The starting design is a 92-residue helical minibinder with no dependable predicted position on its target, the thiamine biosynthesis protein ThiS. All structures and outcomes here are computed, and none has been checked by experiment.

The target sequence: MTITCNGEAVSTTACSLADLLTARLGEPAPPGVAVAVNGEVLPRSVWAAPLLLEGDVVEIVTAVQGG

The starting binder: SNPFRKLSLAEKKEAREEFQRFIRLLELYAPFGLIKEIVELFREKMKRKFGDVMDELVDRIAEKLEENKGKPIDEKLVVELGEIFREFMENQ

Predicted starting complex, target first:
Amino acid sequence: MTITCNGEAVSTTACSLADLLTARLGEPAPPGVAVAVNGEVLPRSVWAAPLLLEGDVVEIVTAVQGG
Amino acid sequence: SNPFRKLSLAEKKEAREEFQRFIRLLELYAPFGLIKEIVELFREKMKRKFGDVMDELVDRIAEKLEENKGKPIDEKLVVELGEIFREFMENQ
């Protein structure tokens, strides 16, 4: 499926935010990370659930993302 | 064919939002013994928004929660409930 991650179109087989985070940051629940889907920040408790859908807009923000 | 159960992608995303709220309520209030009440509130909202077919989804979720009786709402259970939700929605 195709999602948008931090403004970039991504073709992915990830089913969950945890899968997406593993692919991008190397672990499923990295410290100092916030995730929003379609403008709503999601608590870590739901990151491992396989809830990603086609066309989701995901924003991943880290404490060391630089700025 | 089973055209009566087709939900649009937008409706599936709205249903997912309701499911995520449901998970949050379970985590907050399960220690107070309110799981059945929370399940019934979820059932009522899902049926009102998305139709009576949602009884099937909620029945499967309730069954999984009964199997987890006496144990905390942990990440493993949340993943299993999410799998039930995803599987059901893929067949809509």

Each mutant is built from the best design so far, called the reference, and compared with it. Replacements are always in the binder, and the starting design is the first reference.

The first mutant, R86Q, exchanges an arginine on helix 4 for a shorter, neutral glutamine. Without a settled pose, R86 has no partners to name. With R86Q applied, predicted binding is reduced. The mutant cannot be placed reliably either, so contacts do not explain the loss, and R86 stays.

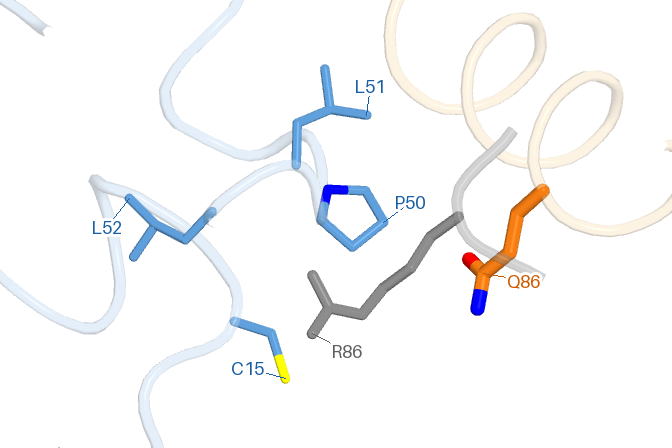
R86Q, with the old side chain in gray, the new one in orange, and target residues C15, P50, L51 and L52 in blue. Only one of the repeated predictions is pictured each time, with dashes for its possible hydrogen bonds; some don't hold up in repeat predictions, and the text doesn't count them.

V79P puts a proline into helix 4, replacing a valine whose contacts are likewise undefined. Set against the reference, this mutant is predicted to bind about the same. Proline usually disturbs a helix, but with neither design clearly docked, the tie says little about this position. V79 is retained.

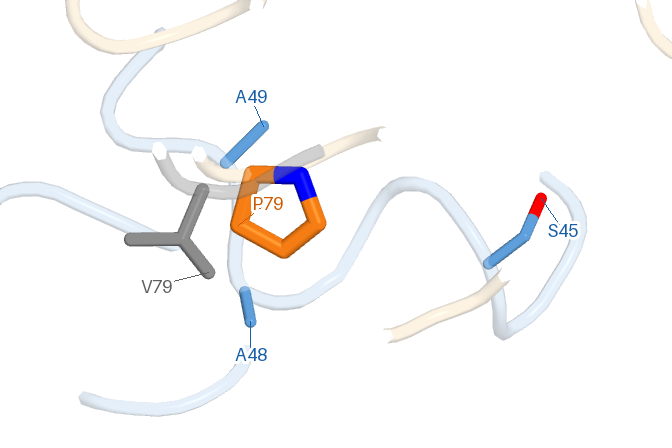
V79P, shown with target residues S45, A48 and A49.

E17R+R21K reverses one charge on helix 1 and conserves another, again at positions with no assignable partners. For this mutant, computed affinity is higher than the reference's. The binder now takes a definite pose, with R17 forming a salt bridge to target E40 and K21 making no lasting contact. Turning a likely repulsion between glutamates into an attraction is a plausible cause, although neither replacement is tested alone. Both enter the new reference.

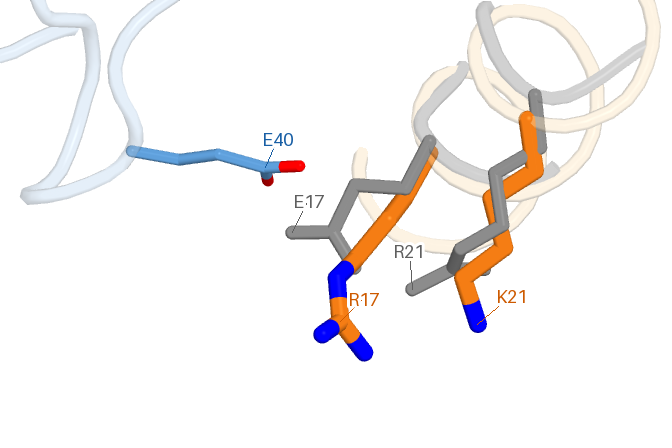
E17R+R21K, shown with target residue E40.

F19P+E83Q alters both helices that face the target. Binder F19 rests against target L51, and binder E83 against target P50. Once these replacements are made, the binder is expected to grip far more loosely than the reference. Its pose becomes uncertain, and the pair is dropped. Proline may distort helix 1 while removing hydrophobic surface, but its effect cannot be separated from that of E83Q.

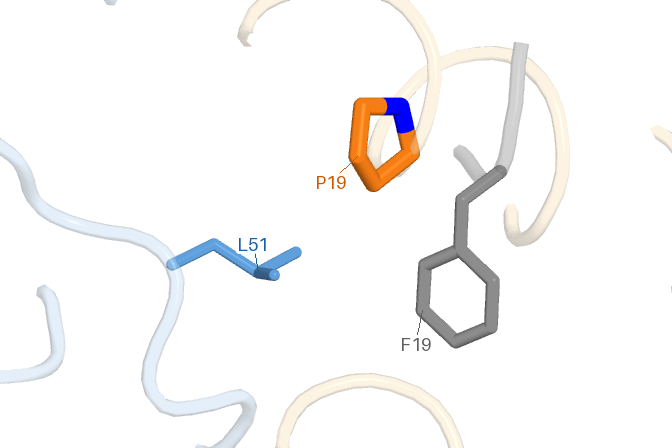
F19P, shown with target residue L51.

R16E reverses the charge of a helix 1 arginine that forms a salt bridge with target D56, hydrogen bonds to the backbone of target L51, and lies against target L51 and L53. The predicted affinity conferred by R16E trails the reference's by a wide margin. No reliable pose remains. Glutamate probably repels D56, and its carboxylate cannot donate the hydrogen bond, so R16 stays.

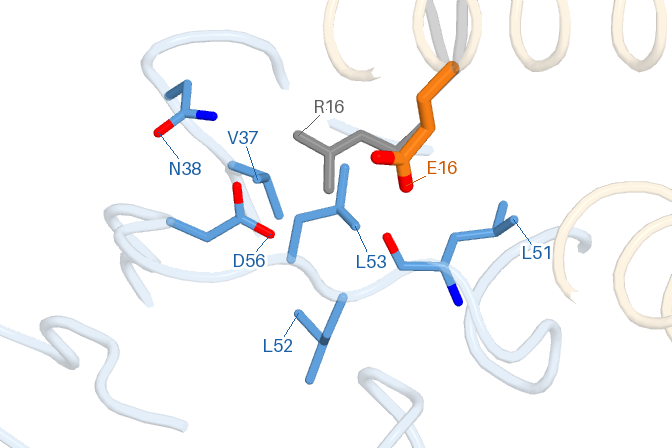
R16E laid onto the earlier design's pose, with target residues including L51, L53 and D56.

R16S+R86Y replaces that same arginine together with R86, which now touches target C15 and P50 and hydrogen bonds to the target backbone at P50 and L52. In this binder, the pair sharply reduces modelled binding. The mutant has no clear placement and is set aside. Serine seems too short to reach target D56, and tyrosine is rigid and uncharged, so either could be responsible.

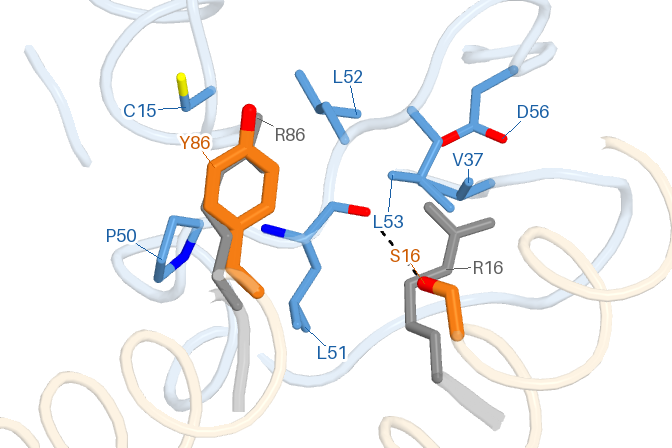
R16S+R86Y, with target residues including C15, P50, L51 and D56.

R16L puts a purely hydrophobic side chain where arginine meets target L51, L53 and D56. With R16L applied, predicted binding is greatly reduced. The defined pose is lost, and the reference stands. Leucine might suit the neighbouring leucines, but it offers neither a salt bridge nor a side-chain hydrogen bond, which suggests that nonpolar contact alone is insufficient here.

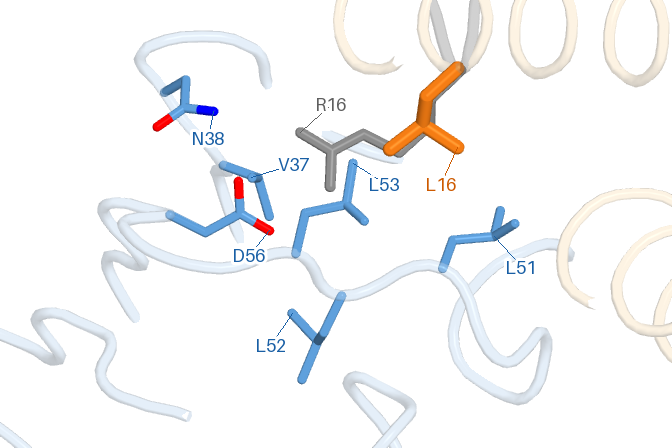
R16L superimposed on the earlier design's pose, with target residues including L51, L53 and D56.

R86L makes the same exchange on helix 4, at the arginine lying along target C15, P50 and L52. Compared with the reference, this mutant is predicted to bind far more weakly. It finds no settled position and is discarded. A short, branched, neutral side chain may be a poor partner for a loop that exposes backbone oxygens.

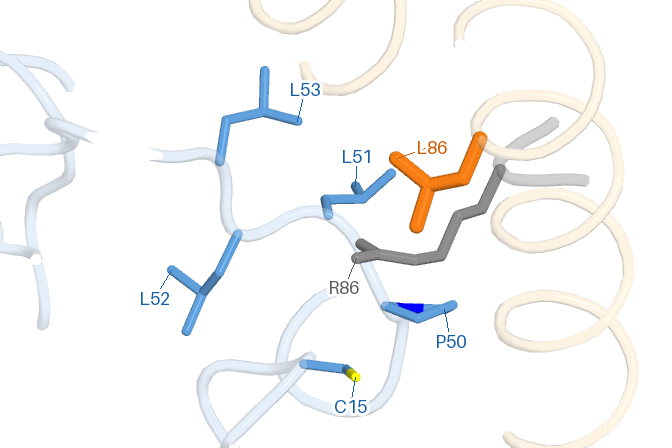
R86L, shown with target C15 and P50 through L53.

V78E introduces an acid on helix 4, where the binder's valine sits against target V46. For this mutant, computed affinity is much lower than the reference's. The pose is no longer trustworthy, and V78 is kept. The likely cost is stripping water from a charged group to press it against a nonpolar partner.

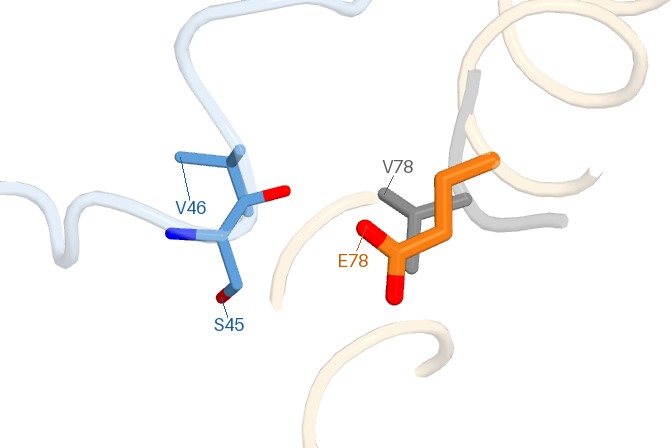
V78E, shown with target residues S45 and V46.

R16K+V78I keeps the positive charge facing target D56, L51 and L53, and adds a carbon to the side chain touching target V46. Once both are in place, the binder is expected to hold the target far more loosely than the reference does. It no longer docks convincingly, and neither replacement is kept. Lysine may fail to reproduce arginine's spread of hydrogen bond donors, or isoleucine may crowd V46. Even chemically conservative changes can upset a modelled interface.

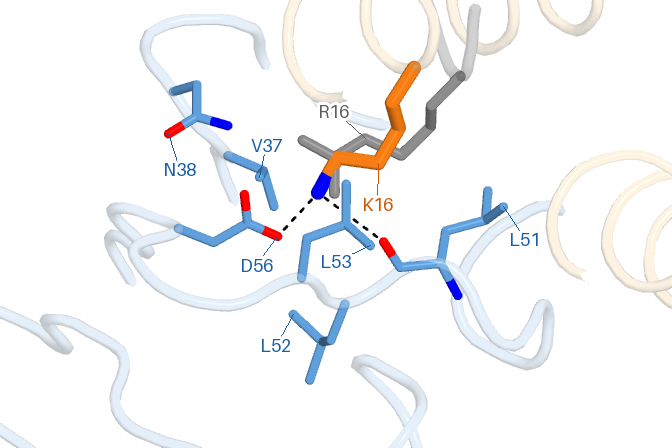
R16K, with target residues including L51, L53 and D56.

Q20L replaces a helix 1 glutamine that leans on target L42 with a nonpolar residue of similar size. The predicted affinity conferred by Q20L far exceeds that of the reference. L20 touches both L42 and V46 of the target, while binder I23 loses its contact with V46. Leucine probably covers this hydrophobic patch without the cost of burying a polar amide. This mutant becomes the reference.

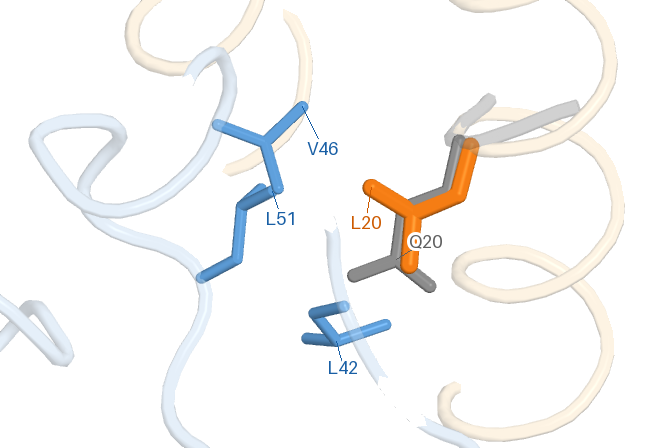
Q20L, shown with target residues L42, V46 and L51.

R17Y substitutes an aromatic ring for the arginine paired with target E40. In this binder, R17Y reduces predicted binding. Y17 still lies against E40, but the salt bridge is gone, suggesting that simple contact is worth less here than a favorable polar interaction. R17 stays.

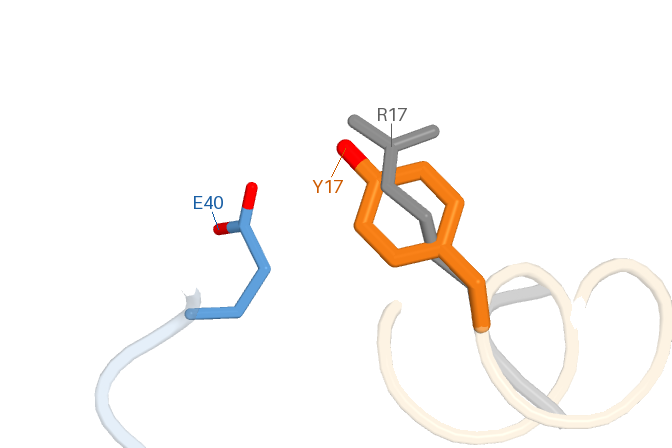
R17Y, shown with target residue E40.

R16W+R86F places aromatic side chains at the arginine that reaches target L51, L53 and D56 and at the one beside target C15, P50 and L52. With both applied, modelled binding is greatly reduced. The mutant cannot be positioned with confidence and is dropped. Added bulk and lost charge could each matter, and the damage cannot be divided between the two sites.

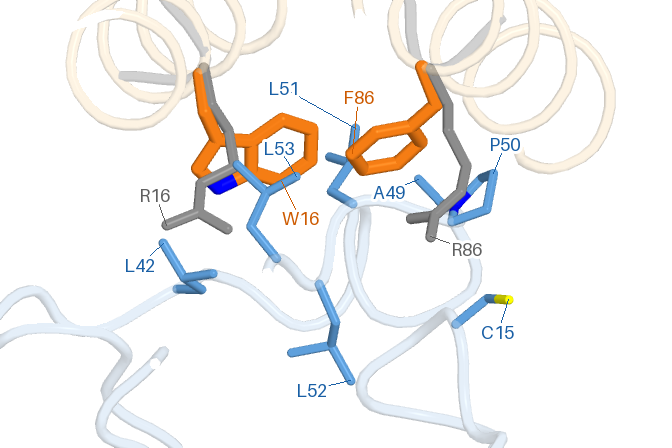
R16W+R86F laid onto the earlier design's pose, with target residues including C15, P50, L51 and L53.

E83K reverses the charge of the helix 4 glutamate resting on target P50. Mutant and reference are predicted to bind about equally. K83 rests on P50 too, so this contact probably uses the carbon chain that both residues share, with little regard for charge. The reference keeps E83.

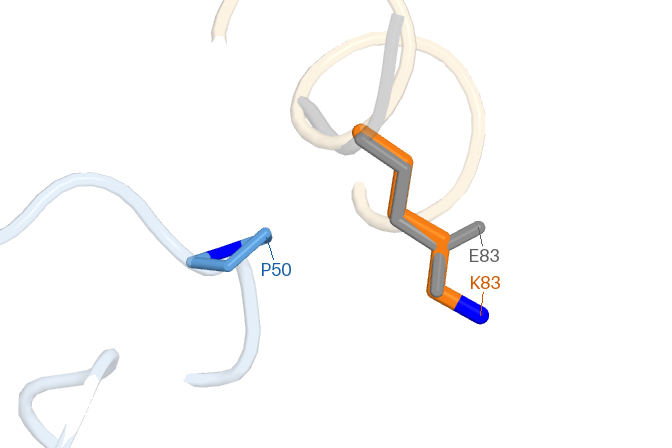
E83K, shown with target residue P50.

L28E+D55E changes a leucine on binder helix 1 and an aspartate on helix 3, neither of which consistently touches the target. For this mutant, computed affinity is similar to the reference's. The new glutamates also make no regular contact, which probably explains the tie. Neither is carried forward.

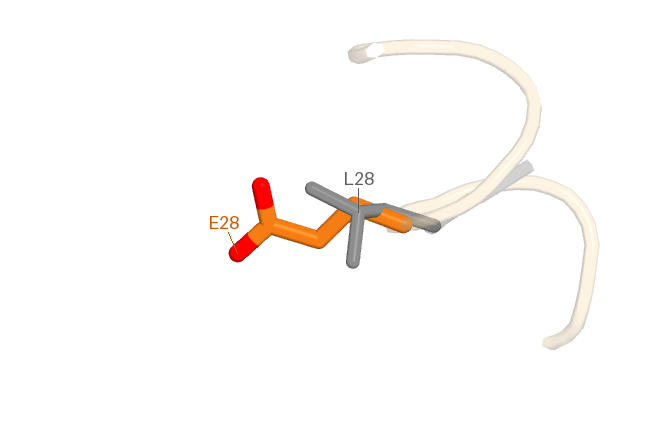
L28E, with no target residue near enough to be drawn.

R86K puts lysine in place of the arginine that touches target C15 and P50 and hydrogen bonds to the backbone of P50 and L52. Once R86K is made, the binder is expected to grip about as tightly as the reference. K86 keeps only the contact with P50, so those hydrogen bonds appear dispensable in this design. Taken with the glutamine and leucine results on earlier references, this points to length and positive charge as the useful features. R86 remains.

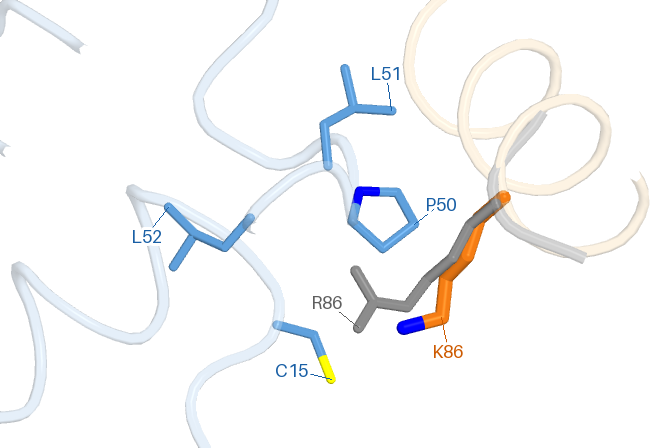
R86K, shown with target residues C15, P50, L51 and L52.

F19L trades the helix 1 phenylalanine lying against target L51 for a smaller hydrophobic residue. In this binder, F19L boosts predicted binding. L19 has the same partner, so the contacts alone do not explain the gain. Leucine may fit more comfortably than the ring and, unlike proline, it favors a helix. The mutant becomes the reference.

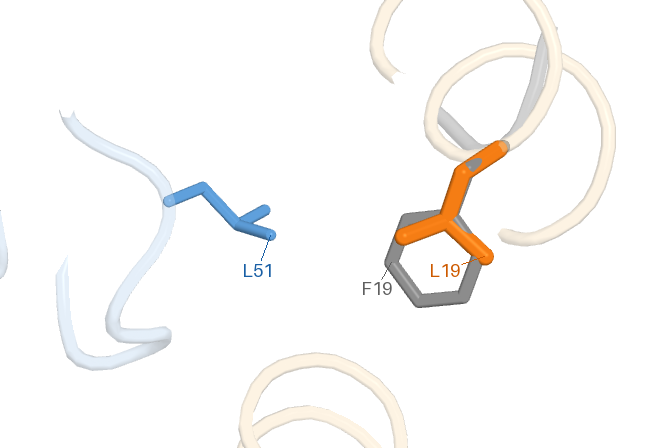
F19L, shown with target residue L51.

R17H+F85W replaces the arginine that lies against target E40 and forms a salt bridge with it, along with a helix 4 phenylalanine touching target L51. The predicted affinity conferred by the pair roughly equals the reference's. H17 hydrogen bonds to E40, W85 reaches target L53 as well as L51, and binder L19 loses its contact with L51. Gains and losses may cancel, or both replacements may be nearly neutral. Neither is adopted.

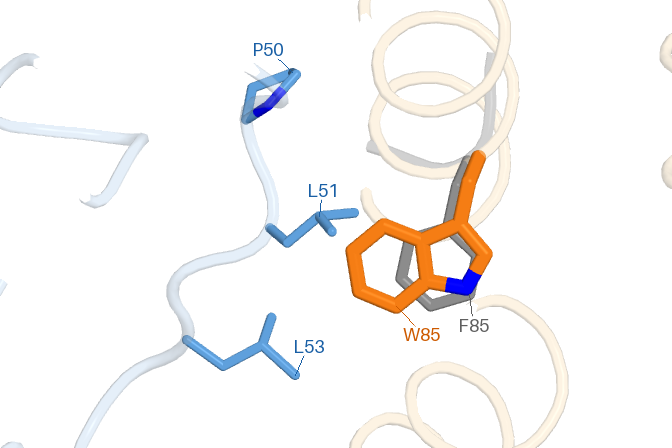
F85W, shown with target residues P50, L51 and L53.

The best design overall is therefore the starting binder with E17R+F19L+Q20L+R21K. It has a confidently modelled interface and is predicted to bind far better than the start.

Its sequence: SNPFRKLSLAEKKEARRELLKFIRLLELYAPFGLIKEIVELFREKMKRKFGDVMDELVDRIAEKLEENKGKPIDEKLVVELGEIFREFMENQ

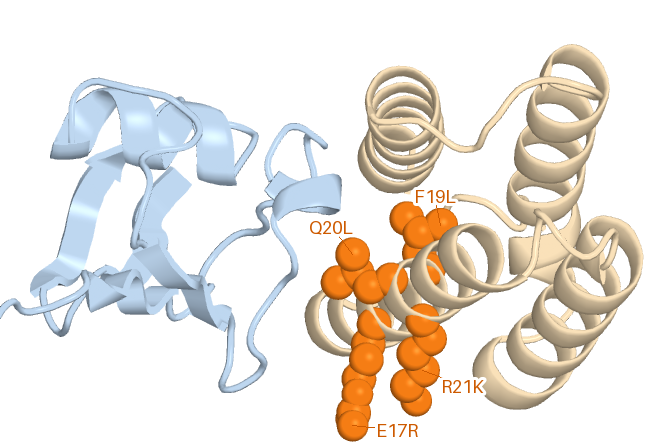
The whole final complex, with the target in pale blue, the binder in pale orange, and side chains that differ from the start as orange spheres.

Against ThiS, the predictions favor two helices that cover the target's L42, V46 and L51 with nonpolar side chains and meet the nearby acids with positive charge. On the binder, that means leucine at 20 against L42 and V46, leucine at 19 against L51, and valine at 78 against V46, with an aromatic residue at 85 also touching L51. Binder position 16 favors arginine, which engages both target D56 and the L51 backbone. Position 17 favors a partner for target E40, with arginine the best supported and histidine tolerated alongside F85W. Position 86 favors a long, positive side chain, arginine or lysine, beside target P50.

Binder position 83 accepts either charge, and positions 28 and 55, which make no steady contact, tolerate glutamate together. The predictions argue against giving up R16, or placing tyrosine at 17, a polar amide at 20, an acid at 78, or leucine or glutamine at 86. Proline at 19 is also suspect, although it is tried only as part of a pair.